# Two helices against a basic, greasy groove: designing for an archaeal nucleotidyltransferase domain

## The problem this site poses

The target is a polymerase beta nucleotidyltransferase domain-containing protein from a Nitrososphaeria archaeon. The surface in question mixes two characters. Its helices offer a greasy patch of isoleucine, leucine and phenylalanine, while lysines and arginines ring that patch and a lone glutamate sits among them. A binder must therefore bury oil against oil and also find partners for a good deal of positive charge.

Target sequence: MIEESRRKTKILSVHEKREIIKLLKEAFNNIDEVSLAIIHGGFIECRVFRDIDIALYLSCVPLREDVLEEVREALEKKLDIAIDIQILNYAPPRFIVKALKNGLIIVEKVPGFRGILFIHALEELNRLKRPRNIKLI

The binder is a 73-residue minibinder that meets this surface with two helices, preceded by a short loop.

Starting binder sequence: SSFSSTEEEKELKEILEDAKEFKKEFKEALKEAKKKGSDKKVIKNLKRRIKRAQRLIRELEERLEERKKEREQ

Backbone model:
Amino acid sequence: MIEESRRKTKILSVHEKREIIKLLKEAFNNIDEVSLAIIHGGFIECRVFRDIDIALYLSCVPLREDVLEEVREALEKKLDIAIDIQILNYAPPRFIVKALKNGLIIVEKVPGFRGILFIHALEELNRLKRPRNIKLI
Amino acid sequence: SSFSSTEEEKELKEILEDAKEFKKEFKEALKEAKKKGSDKKVIKNLKRRIKRAQRLIRELEERLEERKKEREQ
């Protein structure tokens, strides 16, 4: 019910989006375990959107899910916009590549980490496309 | 869940194109770092990332050539 209200179609000014990005940057930068944070999806790519997608890479796993849920809910309450969080540490490599290509990086605590993650995801994709072993005899 | 060599080849080509774009991006970053007189450690790290991308590209090109041979037989 409240989440459905937060998922209604939205159109925001450039200024309003900029202020939201600043708030999201501050929120995730203040979480020590967040090494990388990326805004992706409709909020970044489209004038019309329903939610904010945020992909995180964590320096230490497992991060307690209740910590992230508390941050997510506080942001949703403040913004009145649904926020969906994805954890890149567990994500398929194709998702990681897409998020890095199309998203806006708002937190990068280790300079150049995006590049390290990107090439690693490409290497994983290549490994996954190797022919599977078939029993020989 | 049908698995075709054409779909697999398309996926390998996508990975190859992404690896080439990564390499291009970091070659441009290397040029800028040299222009700014960046620290030698920064330049060395950029070169290492470019070499890593080069190795991946060569592996992908070899795999695509193998699939072309299989398709032509």

At the outset, the binder's Phe22 and Phe26 covered the target's Gly115, with Phe22 also reaching Phe118 and Ile119. Binder acids faced target bases: Glu11 with Lys129, Glu14 with Arg94, Asp18 with Lys101. On helix 2, the binder's Arg52 paired with the target's Glu123, Leu56 and Leu60 lay near Asn126, and Arg63 bonded to Asn126.

A structure prediction model produced both the complexes and the binding outcomes described here; none of it was measured. Each variant is compared with the parent sequence, meaning the best design up to that point.

## The loop and the start of helix 1

The binder with F3E, a swap in the loop before helix 1, was predicted to be a hit comparable to the parent sequence. Phe3 had no lasting contact with the target, and neither did Glu3. Exchanging an aromatic ring for a negative charge probably mattered little because the side chain met nothing there. The parent sequence stayed as it was.

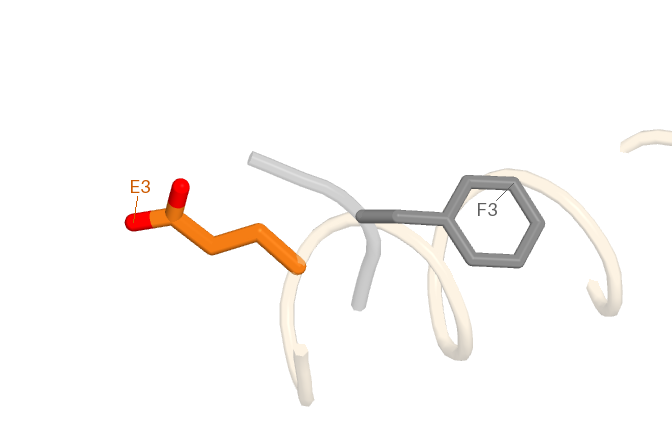
F3E in the binder's loop, with the old side chain in gray and the new one in orange; no target residue is close enough to be drawn. Only one of the repeated predictions is pictured each time, with dashes for its possible hydrogen bonds; only those that persist from model to model count as bonds in the text.

With E11Q, near the start of helix 1, the modelled complex was about as stable as before. Glu11 had formed a salt bridge with the target's Lys129 and rested against it. Gln11 kept the contact but replaced the salt bridge with a hydrogen bond. That neutral polar link was apparently an adequate substitute, and the parent sequence was retained.

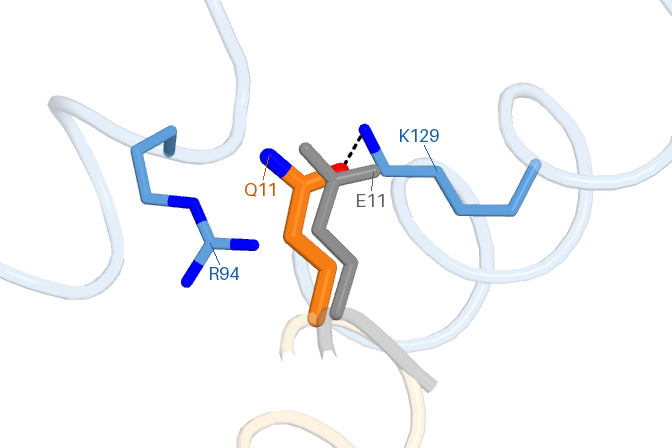
E11Q on binder helix 1, shown with the target's Arg94 and Lys129.

After E8L, one turn earlier on helix 1, the interface was predicted to be plausibly more stable, a plain gain. Glu8 had only grazed the target's Lys129, whereas Leu8 settled against it. The binder's Glu11 lost its own packing on that lysine but kept the salt bridge. Leucine probably suits the greasy stretch of the lysine side chain. L8 was carried forward into the parent sequence.

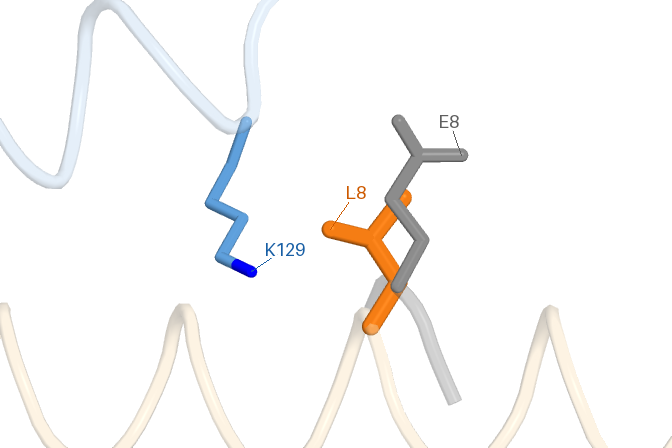
E8L on binder helix 1, shown with the target's Lys129.

## Helix 2 around Asn126 and Arg130

Given L56M, in the second half of helix 2, the variant was expected to fall far short of the parent sequence. Leu56 had covered the target's Leu122, Glu123 and Asn126; Met56 touched all three and added Ile119. Elsewhere, the binder's Glu11 regained packing on Lys129, while Ile15 lost Leu122. Those contacts do not account for so large a drop. The swap was not kept.

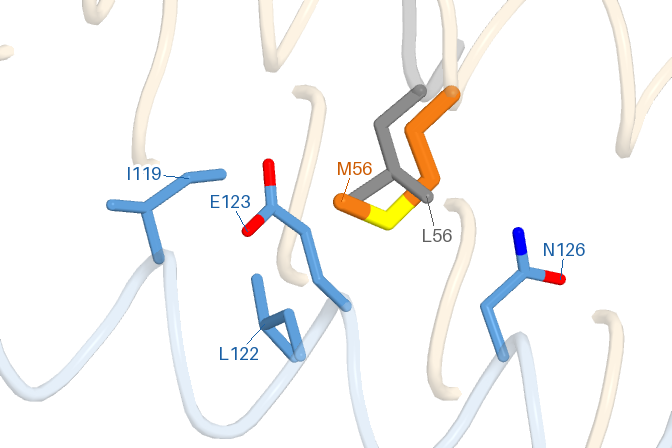
L56M on binder helix 2, shown with the target's Ile119, Leu122, Glu123 and Asn126.

R63D, further along helix 2, brought a large predicted loss of binding. Arg63 had hydrogen-bonded to the target's Asn126 and to the backbone of Asn126 and Lys129, despite sitting near the like-charged Arg130. Asp63 kept only packing against Arg130. The binder's Leu12 gained contact with Lys129, and Glu59's backbone bonded to Arg130. The shorter side chain's lost hydrogen bonds probably outweighed its more compatible charge. Arg63 stayed.

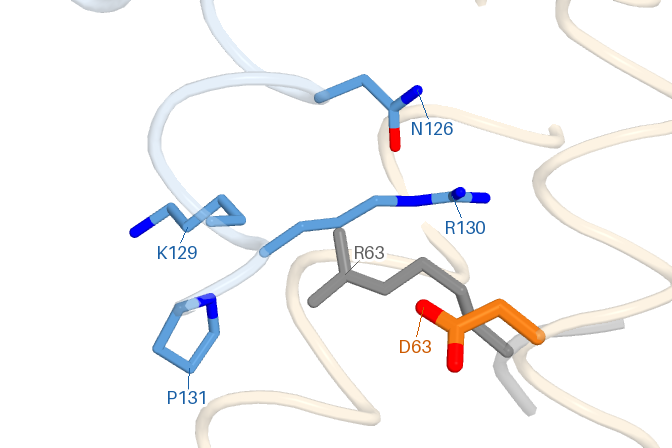
R63D on binder helix 2, shown with the target's Asn126, Lys129, Arg130 and Pro131.

The binder with R63K, a gentler swap at the same position, was predicted to be a weaker hit than the parent sequence. Lys63 preserved the positive charge, the contact with the target's Arg130 and the bonds to Asn126, but lost the one to Lys129's backbone. The binder's Leu12 again gained contact with Lys129. The missing hydrogen bond may explain the decline. Arginine was retained.

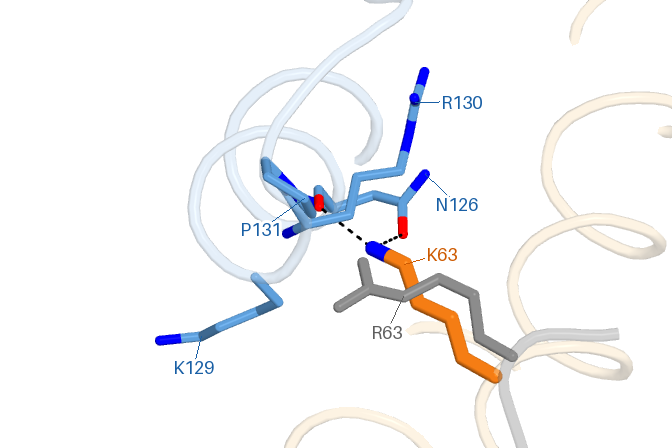
R63K on binder helix 2, shown with the target's Asn126, Lys129, Arg130 and Pro131.

## Back along the loop and helix 1

With S4T, in the loop, the complex was predicted to be as stable as before. Neither Ser4 nor Thr4 held any lasting contact with the target. The two side chains are also alike, both small and carrying a hydroxyl, so the swap had little to act on. The parent sequence went on unchanged.

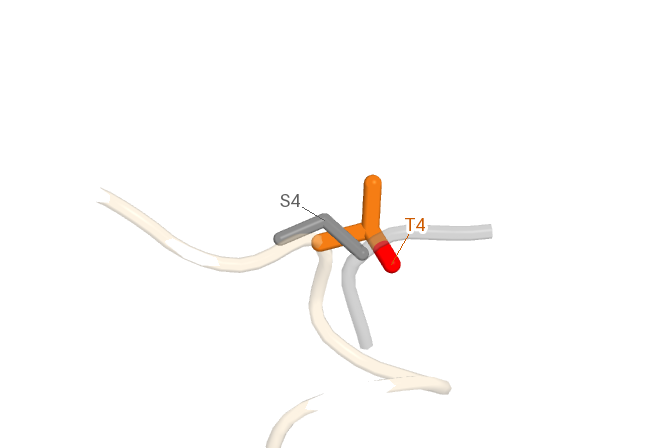
S4T in the binder's loop; no target residue is close enough to be drawn.

After E25Q, beyond the middle of helix 1, the modelled interface was plausibly as stable as before. In the parent sequence, Glu25 formed a salt bridge with the target's Arg114; Gln25 is neutral and made no lasting contact. The pairing therefore seems to have contributed little to the predicted binding. Glu25 remained in the parent sequence.

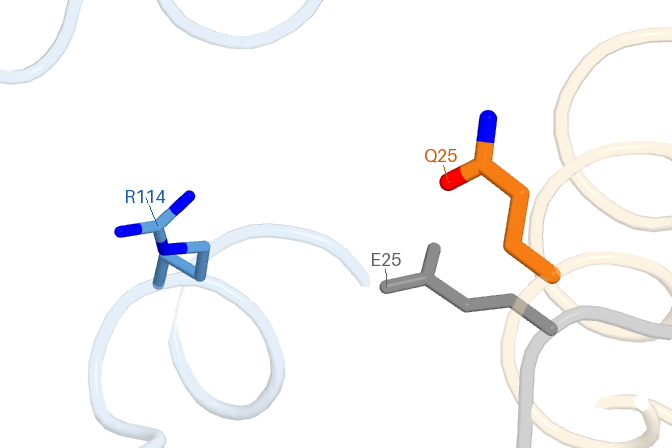
E25Q on binder helix 1, shown with the target's Arg114.

Given D18S, near the middle of helix 1, the variant was expected to fall short of the parent sequence. Asp18 had a salt bridge with the target's Lys101 and packed on Lys101, Phe118 and Leu122. Ser18 kept a hydrogen bond to Lys101 and its contact with Leu122. The binder's Glu21 picked up a salt bridge with Lys101, and Arg49 touched Gly112, yet neither made up the difference. Loss of the negative charge at this spot is a likely cause. Asp18 stayed.

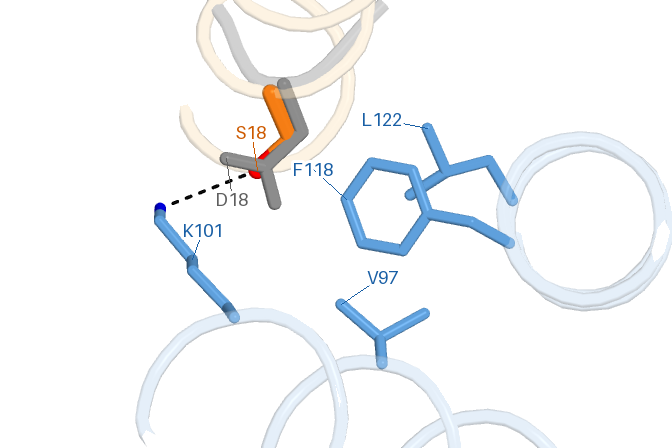
D18S on binder helix 1, shown with the target's Val97, Lys101, Phe118 and Leu122.

## The middle of helix 2

R52K, in the middle of helix 2, led to a predicted loss of binding. Arg52 had paired with the target's Glu123 and lain against Ile119. Lys52 preserved the salt bridge but gave up the contact with Ile119. Positive charge alone was apparently not enough, and the lost packing may be why. The parent sequence kept its arginine.

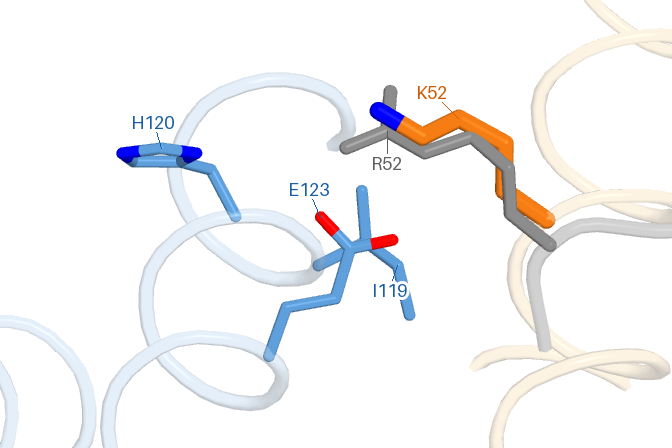
R52K on binder helix 2, shown with the target's Ile119, His120 and Glu123.

The binder with R49Q, about one turn earlier on helix 2, was predicted to be a stronger hit than the parent sequence. Both Arg49 and Gln49 rested against the target's Ile116, so the contacts themselves barely distinguish them. Arg49 had no acidic partner on the target, and a neutral side chain may sit more comfortably beside a greasy residue. Q49 joined L8 in the parent sequence.

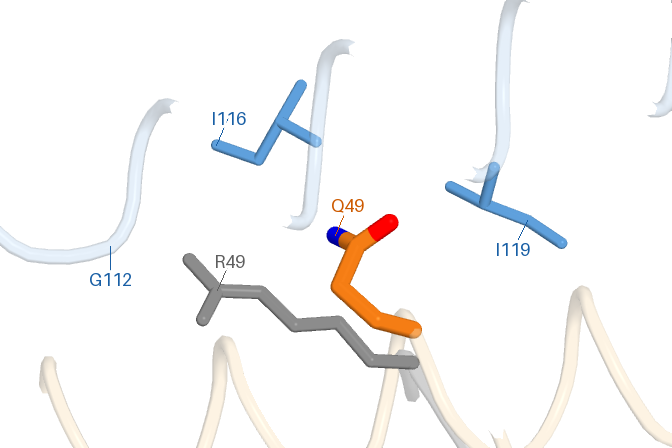
R49Q on binder helix 2, shown with the target's Gly112, Ile116 and Ile119.

With R52S, a return to position 52, the complex was predicted to be less stable. Ser52 lost the salt bridge with the target's Glu123 and only skimmed Glu123 and Ile119. The binder's Gln49 gained contact with Gly115. Serine is small and uncharged, so it probably could not replace either part of arginine's role. Arg52 was kept.

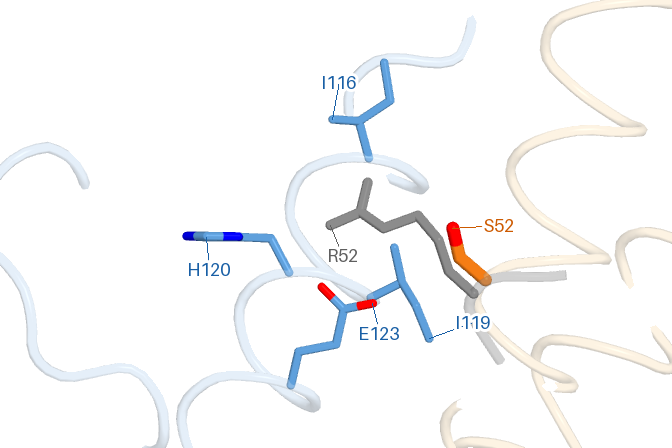
R52S on binder helix 2, shown with the target's Ile116, Ile119, His120 and Glu123.

## The centre of helix 1

After D18S, now tried alongside Q49, the interface was predicted to be plausibly less stable. Ser18 kept its contacts with the target's Phe118 and Leu122 and a hydrogen bond to Lys101, but no longer offered a negative charge to that lysine. The lost salt bridge again looks like the likeliest reason. The parent sequence kept Asp18.

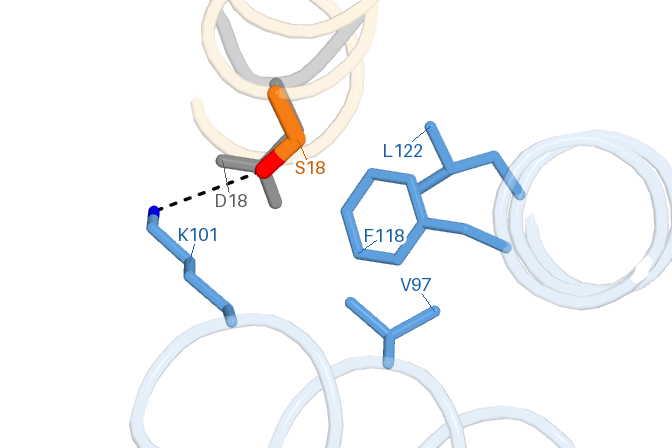
D18S on binder helix 1, shown with the target's Val97, Lys101, Phe118 and Leu122.

Given F22V, one turn further along helix 1, the variant was expected to surpass the parent sequence in binding the target. Val22 touched the same target residues as Phe22 had: Gly115, Phe118 and Ile119. Around it, the binder's Phe26 gained Ile116 and Ile119, and Arg52 gained packing on Glu123. The smaller side chain may have left room for these neighbours to settle. V22 was carried forward with L8 and Q49.

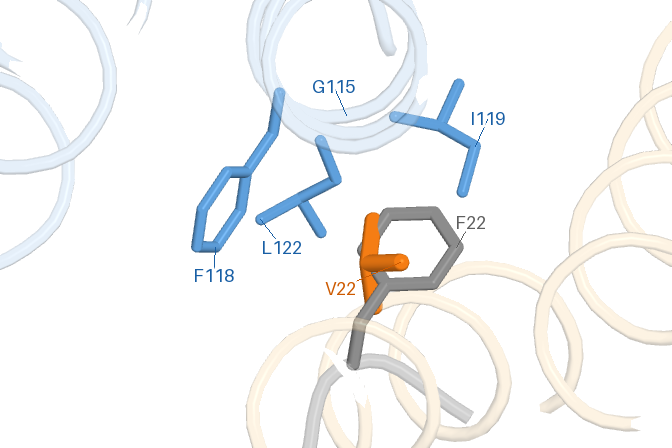
F22V on binder helix 1, shown with the target's Gly115, Phe118, Ile119 and Leu122.

## Where the helix ends meet Lys129

R63K, repeated with V22 and Q49 in place, was predicted to cause no real change in binding. Lys63 kept its hydrogen bonds to the target's Asn126 but lost the one to Lys129's backbone and the packing on Arg130. The binder's Leu12 gained contact with Lys129. The contacts do not explain why this swap was tolerated here after costing binding earlier. Arg63 remained.

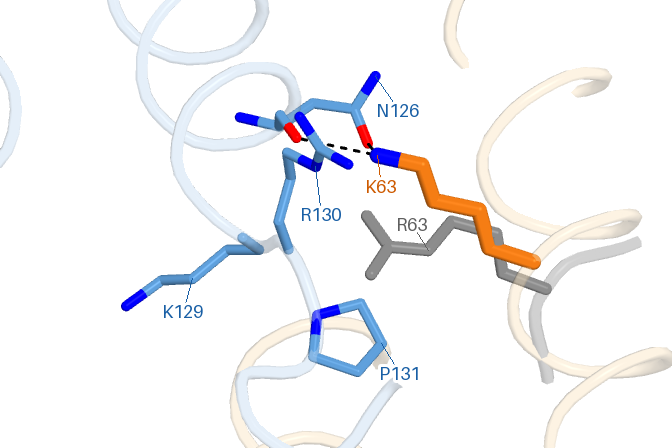
R63K on binder helix 2, shown with the target's Asn126, Lys129, Arg130 and Pro131.

The binder with E11D was predicted to be a hit comparable to the parent sequence. Glu11 had a salt bridge with the target's Lys129, while Asp11, with the same charge on a shorter side chain, made no lasting contact. That salt bridge therefore seems to have added little. The parent sequence was unchanged.

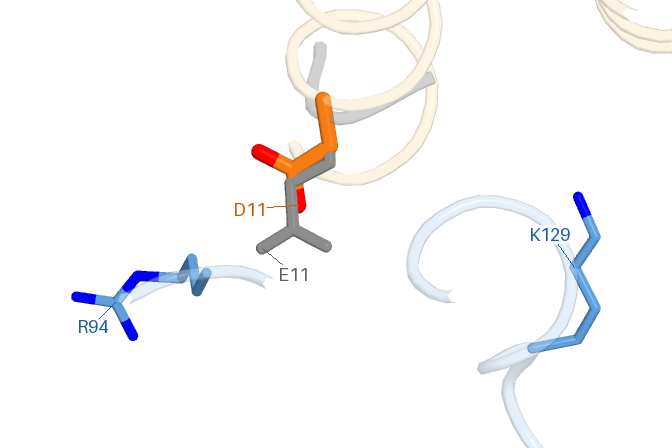
E11D on binder helix 1, shown with the target's Arg94 and Lys129.

With L60Y, on helix 2 between Leu56 and Arg63, the complex was predicted to be far less stable. Leu60 had lain against the target's Asn126. Tyr60 did too, and added hydrogen bonds to the backbone of Leu122 and Asn126, while the binder's Leu56 gained Ile119. In exchange, the binder's Ile15 lost Leu122 and Glu59 lost its salt bridge with Arg130. The bulkier ring may have disturbed these neighbours. Leu60 stayed.

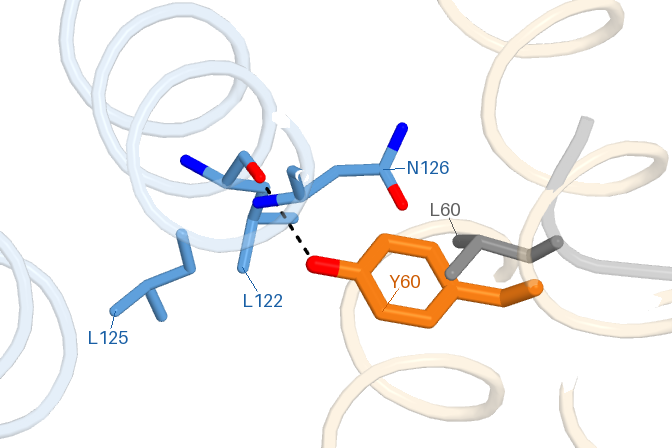
L60Y on binder helix 2, shown with the target's Leu122, Leu125 and Asn126.

After E11M, the modelled interface was plausibly as stable as before. Met11 traded the salt bridge with the target's Lys129 for packing against the same residue, and the binder's Phe3 also came to rest on it. Greasy contact seems to have served about as well as charge here. Glu11 was retained.

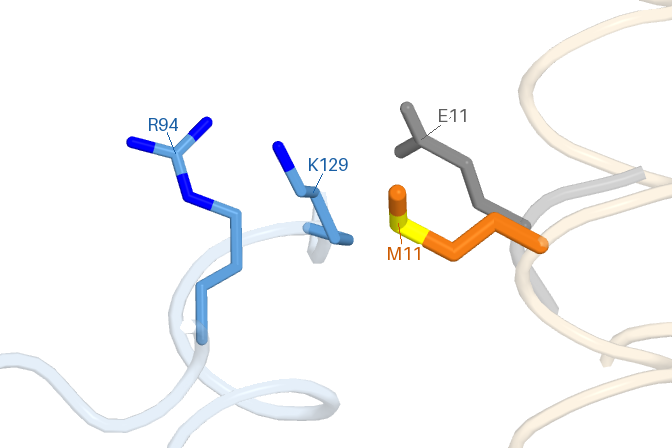
E11M on binder helix 1, shown with the target's Arg94 and Lys129.

The best design overall was thus the parent sequence carrying E8L, R49Q and F22V, predicted to bind far better than the starting binder.

Final binder sequence: SSFSSTELEKELKEILEDAKEVKKEFKEALKEAKKKGSDKKVIKNLKRQIKRAQRLIRELEERLEERKKEREQ

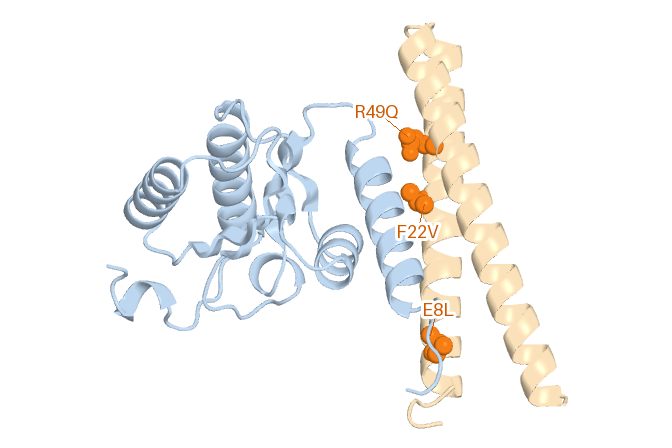
The whole final complex, with the target in pale blue, the binder in pale orange and the side chains that differ from the start as orange spheres.

## What this target wants from a binder

The predictions favor a binder that matches the site's mixed character position by position. On helix 1, position 18 wants an acid facing the target's Lys101; serine lost ground in both backgrounds despite keeping a hydrogen bond. Position 22 favored compact valine over phenylalanine against Gly115, Phe118 and Ile119, and position 8 favored leucine over glutamate beside Lys129.

On helix 2, position 52 wants arginine, which both pairs with Glu123 and covers Ile119; lysine and serine each fell short. Positions 56 and 60 want leucine: methionine and tyrosine were both predicted to be far worse, even where they gained contacts. Position 49 favored neutral glutamine over arginine near Ile116. At position 63, a long, basic side chain that can bond to Asn126 is the safer choice. Aspartate was costly, while lysine's penalty depended on the rest of the sequence.

Not every charge pair deserves protection. Position 11 tolerated glutamine, aspartate and methionine, position 25 tolerated glutamine, and the loop swaps at positions 3 and 4 changed little. What to avoid, on these predictions, is removing the acid at 18, shortening the arginine at 52, replacing the leucines at 56 and 60, or judging a swap by its number of contacts alone.